# Strand, Loop and Helix: Reading a Binder Interface on a GLPGLI Family Protein

Target, a GLPGLI family protein from the Chryseobacterium group (possibly one domain of it): MNKLFTIYFIMLCTLMFGQNKRFIYEYQLIPDSANVADVKKEMMYLDTSKDGSKYYSYTVFNSDSLMKADIERQVKANGTINITAPMKAGSVRYSVTKTYPDYKVNLHRRLGMDAYNISEDRKINWKIASDKEKIGEWNAQKAEADFAGRHWIAWFSIDLPIQDGPYKFYGLPGLIVKIEDKLVPTRWS

Starting binder, a 67-residue minibinder: ERRMYARLTRIKNENGKPAWRLVAELRDDDDDILQVEESEFDAADDFSDDDKDAIMAVLNDFKEAFQ

In silico complex, binder last:
């Protein structure tokens, strides 16, 4: 299956709550490589603690939280509840958890009323390069890997000494602050 | 921009037991109704966290059906 889209993850900022941290990424999807102006964007959180991390959509979380709060408020008032929501309130409805220190990766998604937990057992074999670049406020170093049928270019920062990253990515000696896919060149014979 | 409008009412089902009826309309910018979804499902005697979870699950199912 040929991939016709491009995926970006770039970290925008961090928030710290004692030993817990929140890293904020912008996820970008370009569904048609011939139309790079058509970019779908969604804000994603990576919440970390001493025991692991969770990667999920802020847009979906915020929309669901507001809707739950509205339902609770209206239940107290009467027996009829009216709910209004935009259809573009976020599209990433899965989450990814990782355990520390062993980095067991699980993807969590709902299909109807059923919840599914999908273990990710594939290893990420990073090749760390010497390339360095400042990304936002972070000094970053390049790494590459083939994973899940795509070639990935990651940038990690030792200034953030946690071996985590967006989605299923982990295992570099610093937080992944940017990662994007690249097409793998085909060999002509 | 399209929006979902949903109404949730507490009813009694055919067996006289409490239930929720959830009806949702997908509307466009002109308030024209593009699609309608509805569901009836069990309700607790008193409003509970289980009710909230079920309501949210059905609303998310409607959003997927409206795609």
């Amino acid at each position: 299956m040929n991939k016709l889209f491009t995926i970006y993850f770039i970290m925008l900022c961090t928030l710290m709550f004692g030993q817990n941290k929140r890293f904020i990424y912008e996820y970008q999807l370009i569904p048609d490589s011939a139309n790079v102006a058509d970019v779908k964007k969604e804000m994603m959180y990576l919440d970390t603690s001493k025991d692991g991390s969770k990667y999920y959509s802020y847009t979906v979380f915020n929309s669901d939280s507001l809707m739950k709060a509205d339902i609770e408020r209206q239940v107290k008032a009467n027996g009829t509840i009216n709910i209004t929501a935009p259809m573009k309130a976020g599209s990433v409805r899965y989450s990814v958890t990782k355990t520390y220190p062993d980095y067991k990766v699980n993807l969590h998604r709902r299909l109807g009323m059923d919840a599914y937990n999908i273990s990710e057992d594939r290893k990420i074999n990073w090749k760390i390069a010497s390339d360095k670049e400042k990304i936002g406020e972070w000094n970053a170093q390049k790494a590459e890997a083939d994973f899940a049928g795509r070639h990935w270019i990651a940038w990690f920062s030792i200034d953030l000494p946690i071996q985590d990253g967006p989605y299923k990515f982990y295992g570099l000696p610093g937080l992944i602050v940017k990662i994007e896919d690249k097409l793998v060149p085909t060999r002509w014979s | 921009e399209r929006r979902m409008y949903a109404r949730l009412t507490r009813i009694k089902n055919e067996n006289g037991k409490p239930a929720w009826r959830l009806v949702a309309e997908l509307r466009d910018d002109d308030d024209d109704i593009l699609q309608v979804e509805e569901s009836e499902f069990d309700a607790a005697d008193d409003f509970s966290d289980d009710d909230k979870d079920a309501i949210m699950a059905v609303l998310n199912d409607f959003k997927e059906a409206f795609q």

The target's site combines a helix (Ser63 to Val75), a strand (Ile81 to Pro86) and nearby loops, including Met87 to Arg93 and Met113. The binder's first strand pairs with the target strand through backbone hydrogen bonds, while its long C-terminal helix lies over the target's helix and loops. All structures and effects here are computed, the effects by comparing how well the modelled interfaces rate; nothing was measured, and real binding is unknown. The reference is the best design so far, beginning with the starting binder.

## Strand and helix together

Evaluate the effect of L26W/F47L/L59K on the affinity of the binder for the target. In the reference, the binder's Leu26 rests on target Met87, Phe47 in a loop covers Val75, and Leu59 on the helix meets Met67 and Ile83.

Prediction: Affinity decreases, by a wide margin. The model gives no dependable placement for the mutant, so its new contacts cannot be read. Lys59 may contribute by bringing charge to a greasy spot, but three replacements arrive together. The reference stays.

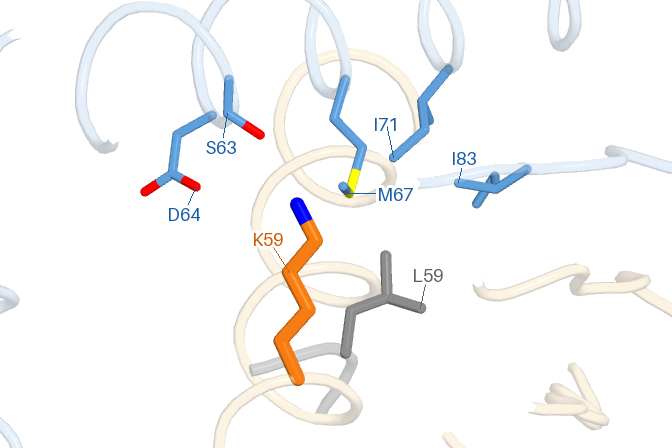
Close-up of L59K laid onto the earlier design's pose, with the old side chain gray, the new one orange, and target residues Ser63, Asp64, Met67, Ile71 and Ile83 blue. Each close-up shows one of several predicted models, with close polar atoms joined by dashes; only those that persist from model to model count as bonds in the text.

Kindly say what you would expect M4E/L59A to do to the strength of binding, if anything. The binder's Met4 shares a backbone hydrogen bond with target Ala85, and Leu59 again covers Met67 and Ile83.

Prediction: Probably weaken it, and greatly. Once more the modelled pose is too uncertain to read. Ala59 is perhaps too small to cover what leucine covered, though Glu4 could equally be at fault. The reference stays.

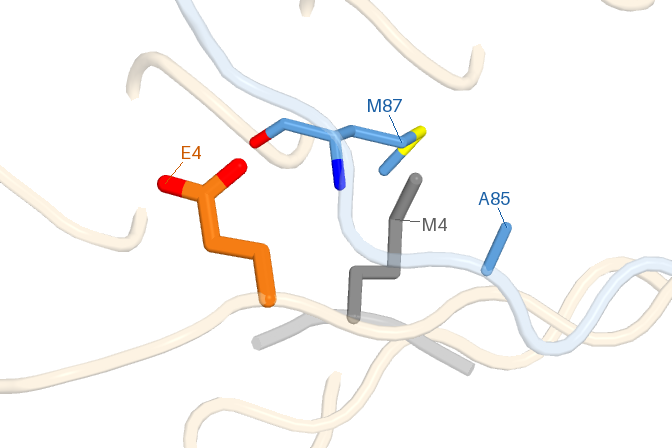
Close-up of M4E, with target residues Ala85 and Met87.

How does the L8S/K52H mutant stack up against the reference on binding? On the binder's first strand, Leu8 bonds backbone to backbone with target Ile81 and packs against it. On the helix, Lys52 packs on Glu72 and forms a salt bridge with it.

Prediction: Far behind it. No trustworthy pose emerges, so the fate of either contact is unknown. Small, polar Ser8 is likely a poor partner for greasy Ile81, but K52H is not separated from it. The reference stays.

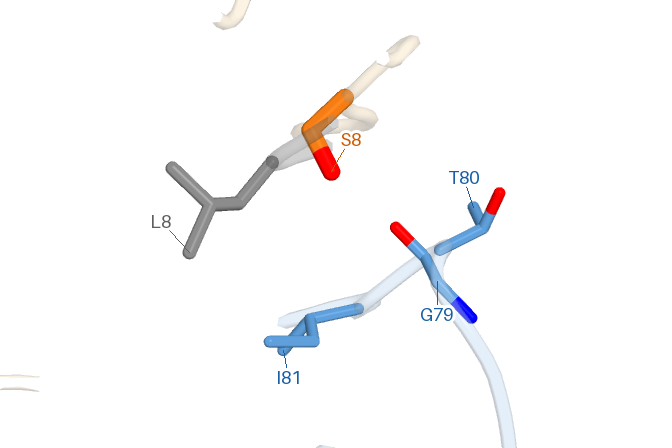
Close-up of L8S laid onto the earlier design's pose, with target residues Gly79, Thr80 and Ile81.

Suppose R7F/F47L/E64S were introduced into the binder. What would happen to its binding? The binder's Arg7 packs on target Thr80 and hydrogen-bonds to Asn82, Phe47 covers Val75, and Glu64 just reaches Arg93.

Prediction: It would probably weaken, by a large amount. The model cannot place this mutant reliably either. Phe7 has no polar group with which to replace arginine's hydrogen bond, which may be part of the cost. The reference stays.

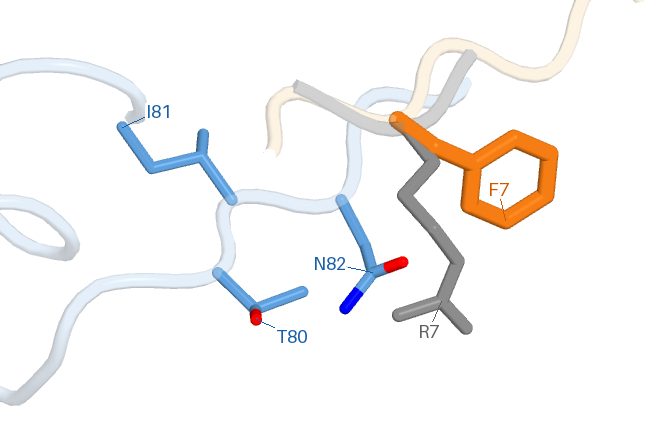
Close-up of R7F laid onto the earlier design's pose, with target residues Thr80, Ile81 and Asn82.

## Along the first strand

If M4L were the only difference from the reference, would binding remain the same? Met4 contributes its backbone hydrogen bond with target Ala85.

Prediction: Yes, it would remain about the same. Leu4 keeps that bond, and its backbone also bonds to Thr84. Elsewhere, the binder's Arg3 gains a hydrogen bond to Thr84, and Ile55 packs on Ile71. Exchanging one greasy side chain for another of similar size probably changes little. The replacement is not carried forward.

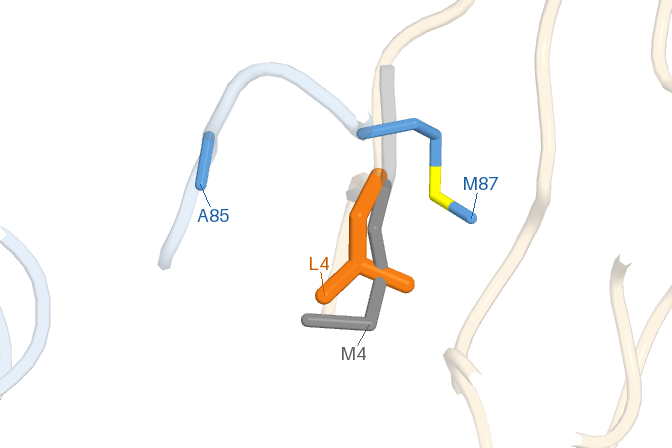
Close-up of M4L, with target residues Ala85 and Met87.

Judge the L8I mutant: does binding to the target drop? Leu8 pairs with target Ile81 through the backbone and packs on its side chain.

Prediction: No, it climbs. Ile8 keeps both interactions. Ile55 now packs on target Ile71, while the binder's Asp49 sits near Glu72, a pairing of like charges. As the only replacement, L8I earns the predicted gain, but the contacts do not explain it: the Ile55 contact also appeared with M4L, without a gain. This mutant becomes the reference.

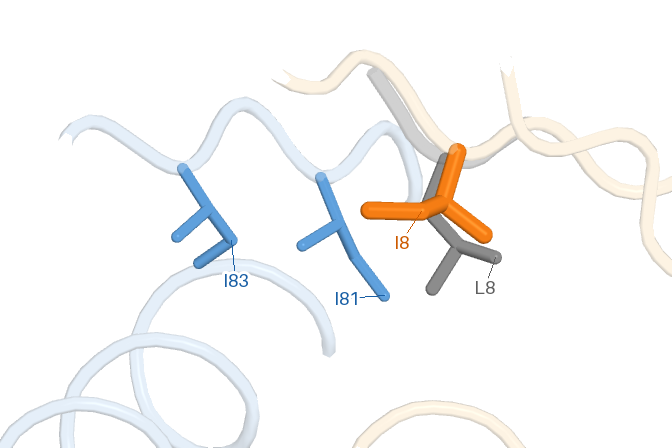
Close-up of L8I, with target residues Ile81 and Ile83.

Evaluate the effect of R3M/M4L on the affinity of the binder for the target. Arg3 packs on target Thr84, Ala85 and Pro86, beside Met4 with its backbone bond to Ala85.

Prediction: Affinity decreases. Met3 still packs on Ala85 and Pro86 but leaves Thr84, while Leu4 keeps its bond. Since M4L alone was about level in the earlier reference, R3M is the likelier source of the loss. The reference stays.

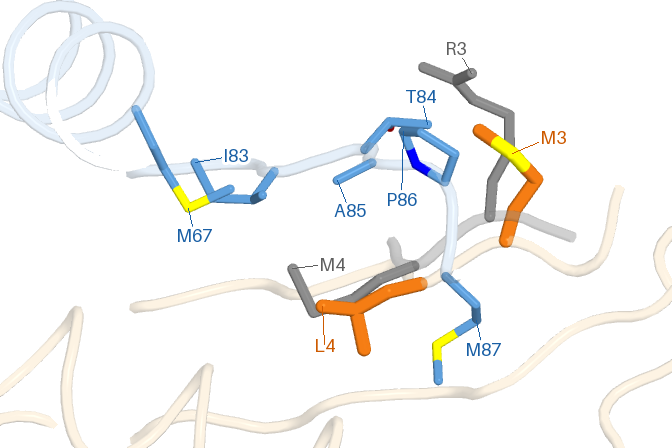
Close-up of R3M and M4L, with target residues Met67, Ile83, Thr84, Ala85, Pro86 and Met87.

## The loop and the long helix

Kindly say what you would expect F47H/E64D to do to the strength of binding, if anything. Phe47 packs on target Ile71 and Val75, and the binder's Glu64 forms a salt bridge with Arg93.

Prediction: Probably weaken it. His47 finds no lasting partner, whereas Asp64 keeps the salt bridge. Asp53 gains a salt bridge with target Lys68, Lys52 stops packing on that lysine, and Asp49 is no longer close to Glu72. The more polar histidine probably suits this greasy patch less well than phenylalanine. The reference stays.

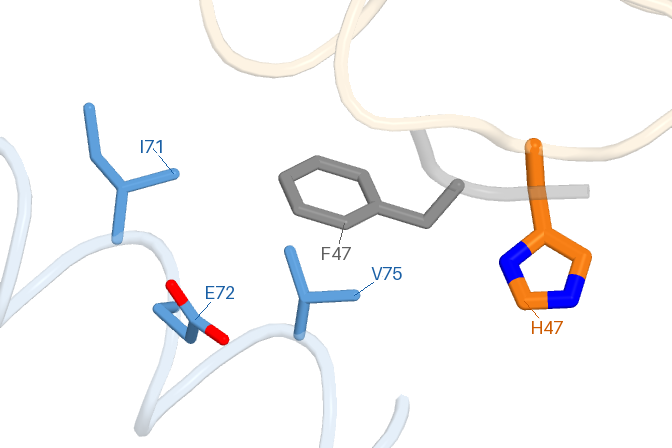
Close-up of F47H, with target residues Ile71, Glu72 and Val75.

How does the M4L/V58G/K63R mutant stack up against the reference on binding? Met4 bonds with target Ala85, Val58 lightly meets Met113, and Lys63 packs on Met87 while its side chain bonds to the backbone of Pro86.

Prediction: Behind it. Leu4 and Arg63 keep those contacts, though Arg63 comes near target Arg93, also positive. Gly58 touches nothing steadily, Arg2 no longer packs on Met87, and Asp49 is no longer near Glu72. Glycine's missing side chain may matter, but nothing isolates it. The reference stays.

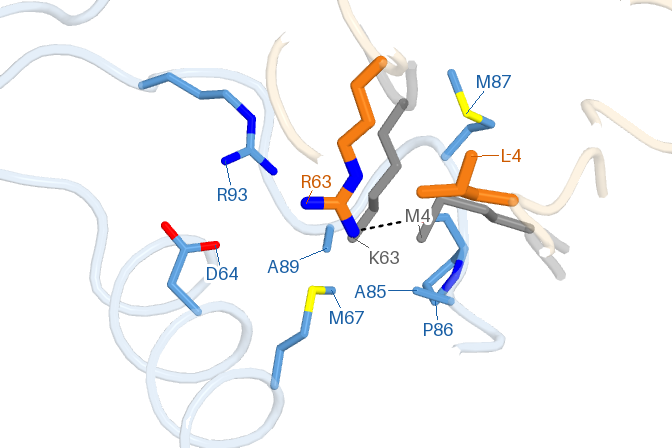
Close-up of K63R and M4L, with target residues Asp64, Met67, Ala85, Pro86, Met87, Ala89 and Arg93.

Suppose E1L/A54I/K63M were introduced into the binder. What would happen to its binding? Glu1 lightly meets target Pro86, Ala54 packs on Met113, and Lys63 combines packing on Met87 with its bond to Pro86's backbone.

Prediction: It would probably weaken. Leu1 packs on Lys88 instead, Ile54 stays on Met113, and Met63 keeps only Met87. Asp49 is again no longer near Glu72. The hydrogen bond that methionine cannot make is a plausible cost, with the other two replacements unresolved. The reference stays.

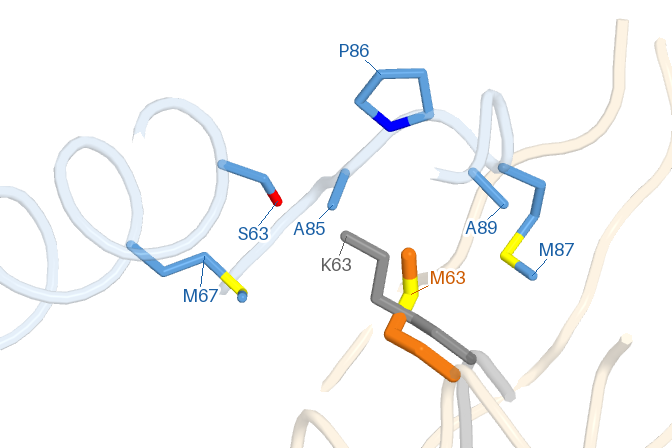
Close-up of K63M, with target residues Ser63, Met67, Ala85, Pro86, Met87 and Ala89.

If T9N/A54L/F62M were the only difference from the reference, would binding remain the same? Thr9 lightly meets target Thr80, Ala54 packs on Met113, and Phe62 packs on Met87.

Prediction: No, it would decrease. Asn9 behaves like threonine, Leu54 makes only light contact with Met113, and Met62 has no stable contact. Arg2 also leaves Met87, and Asp49 is no longer near Glu72. Losing phenylalanine's broad aromatic ring from Met87 may be one cause. The reference stays.

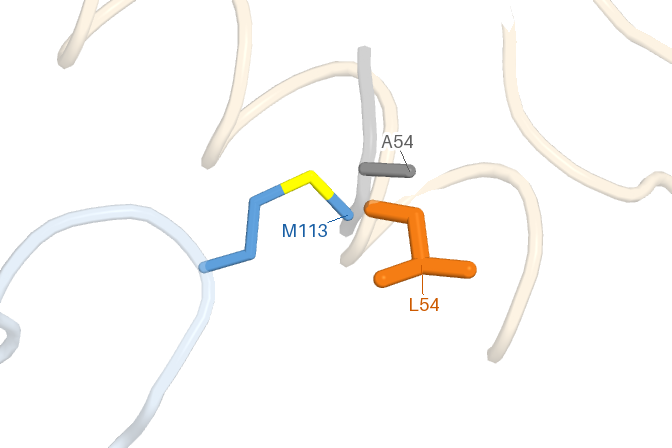
Close-up of A54L, with target residue Met113.

## The N-terminus and the C-terminal end

Judge the R2P/E64D mutant: does binding to the target drop? Arg2 packs on target Met87 and shares a backbone hydrogen bond with it, while the binder's Glu64 forms a salt bridge with Arg93.

Prediction: No, it climbs. Pro2 keeps the backbone bond but not the packing. Asp64 keeps the salt bridge and now packs on Arg93 too, which may help, although the gain cannot be divided between the two replacements. This mutant becomes the reference.

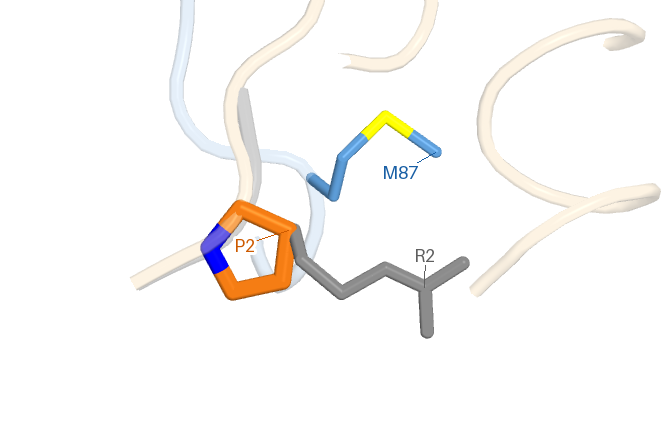
Close-up of R2P, with target residue Met87.

Evaluate the effect of A57G/N60Q/D64V on the affinity of the binder for the target. Ala57 packs on target Arg110 and Met113. Asn60 hydrogen-bonds to the target's Asp64 and Arg93 and packs on Arg93, which the binder's own Asp64 also holds by packing and a salt bridge.

Prediction: Affinity decreases. Gly57 only grazes Arg110 and Gly112, Gln60 keeps Arg93 but not the target's Asp64, and Val64 has no steady contact. Arg7 gains a hydrogen bond to Asn82, but Asp61 loses its salt bridge with Arg110, Lys63 its bond to Ser63, and Gln67 its packing on Lys88. Uncharged Val64 cannot form a salt bridge with Arg93, a likely part of the loss. The reference stays.

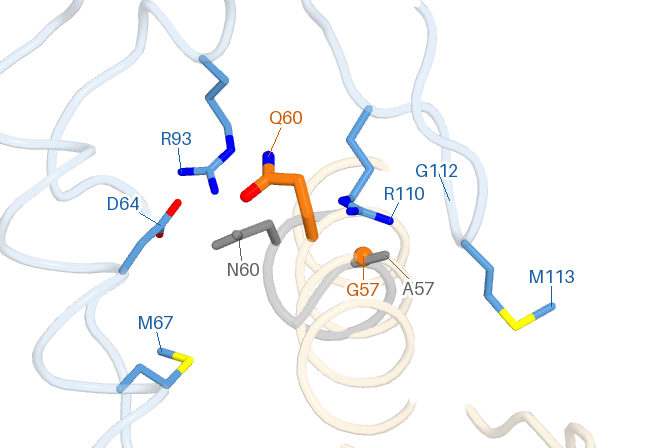
Close-up of N60Q and A57G, with target residues Asp64, Met67, Arg93, Arg110, Gly112 and Met113.

Kindly say what you would expect Y5V/F41L/I55L to do to the strength of binding, if anything. Tyr5 packs on target Thr84, Phe41 on Met113, and Ile55 on Ile71.

Prediction: Probably weaken it. Val5 makes slight contact with Ile83 and Thr84, Leu41 has no steady contact, and Leu55 stays on Ile71. Leu59 leaves Ile83, and Lys63 loses its bond to Pro86's backbone. Two aromatic rings give way to smaller side chains, which probably cover less of the target. The reference stays.

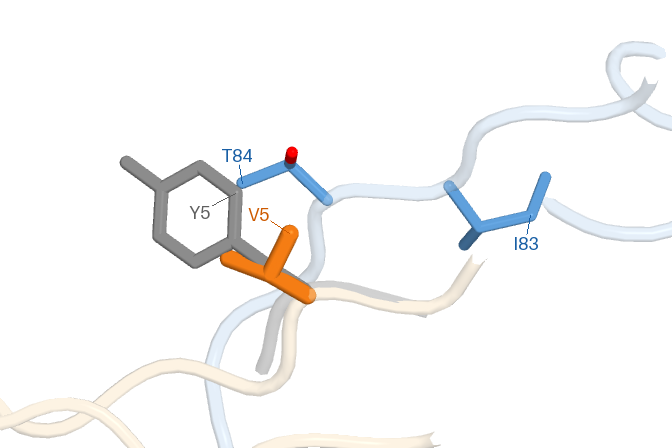
Close-up of Y5V, with target residues Ile83 and Thr84.

How does the V58M/Q67R mutant stack up against the reference on binding? Val58 lightly meets target Met113, while Gln67 packs on Lys88 and its side chain bonds to Met87's backbone.

Prediction: Far behind it. Met58 does no more than valine, and Arg67 holds nothing steadily. Leu59 gains Met67 and Phe66 gains Met87, but Pro2 loses its backbone bond to Met87, Phe47 its packing on Ile71, and Asp61 its salt bridge with Arg110. Positive Arg67 may be unwelcome near positive Lys88. The reference stays.

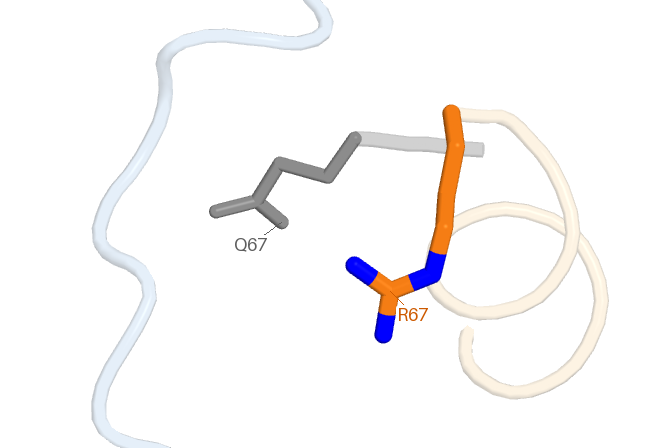
Close-up of Q67R, with the old binder laid onto the new pose and no target residue close enough to be drawn.

Suppose M4L/K52L/K63R were introduced into the binder. What would happen to its binding? Met4 bonds with target Ala85. Lys52 packs on Lys68 and Glu72 and forms a salt bridge with Glu72. Lys63 bonds to Ser63 and to Pro86's backbone, and packs on Met67 and Met87.

Prediction: It would likely improve. Leu4 keeps its bond and adds packing on Met87. Leu52 gives up the salt bridge but packs on Ile71 as well as Lys68 and Glu72. Arg63 keeps lysine's contacts and gains a salt bridge with the target's Asp64, despite lying near Arg93. Leu59 exchanges Ile83 for Met67, and Met56 leaves Ile71. The added charge pairing may help, but the three replacements share the credit. This mutant becomes the reference.

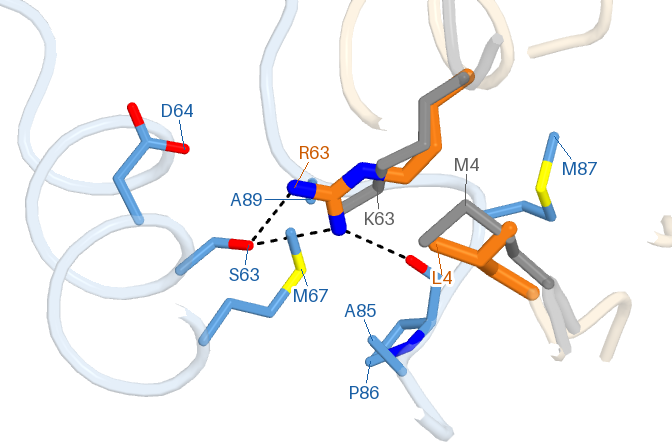
Close-up of K63R and M4L, with target residues Ser63, Asp64, Met67, Ala85, Pro86, Met87 and Ala89.

This last mutant is the best design overall, predicted to be far better than the start: EPRLYARITRIKNENGKPAWRLVAELRDDDDDILQVEESEFDAADDFSDDDLDAIMAVLNDFRDAFQ

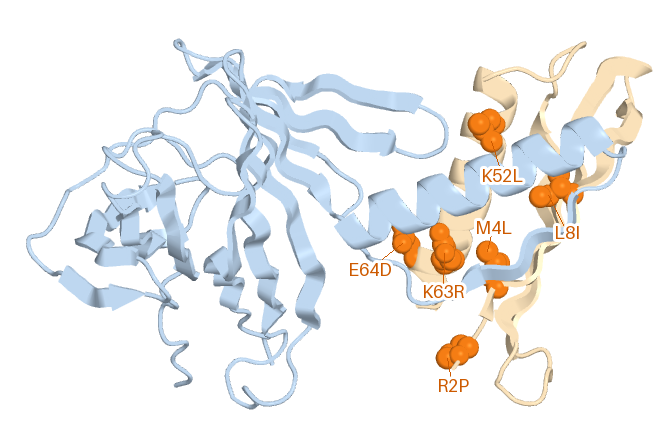
The whole final complex, with the target pale blue, the binder pale orange, and the side chains that differ from the start shown as orange spheres.

## What this target wants from a binder

The predictions favor a first strand that keeps its backbone bonds to target Ile81, Ile83 and Ala85. Position 8 wants a greasy side chain, and isoleucine over leucine is the one gain pinned to a single replacement. Leucine at 4 is about neutral alone.

Greasy side chains also seem to suit positions 47 and 59, facing the target's helix, and aromatic ones positions 5, 41 and 62. Replacements there appear only in weaker mutants, though always in company. Leucine at 52 is compatible with improvement, even without lysine's salt bridge.

Near the C-terminal end, charge and polarity look useful. Position 63 favors a side chain that can bond to Pro86's backbone; arginine can also pair with the target's Asp64, though it appears in both a weaker and a stronger mutant. Position 64 suits an acid facing Arg93, and glutamine at 67 looks safer than arginine.

What to avoid, with less certainty because the replacements came in groups, is polar or charged side chains against the greasy patches, loss of the acid facing Arg93, and changes to the small alanines at 54 and 57 near Met113.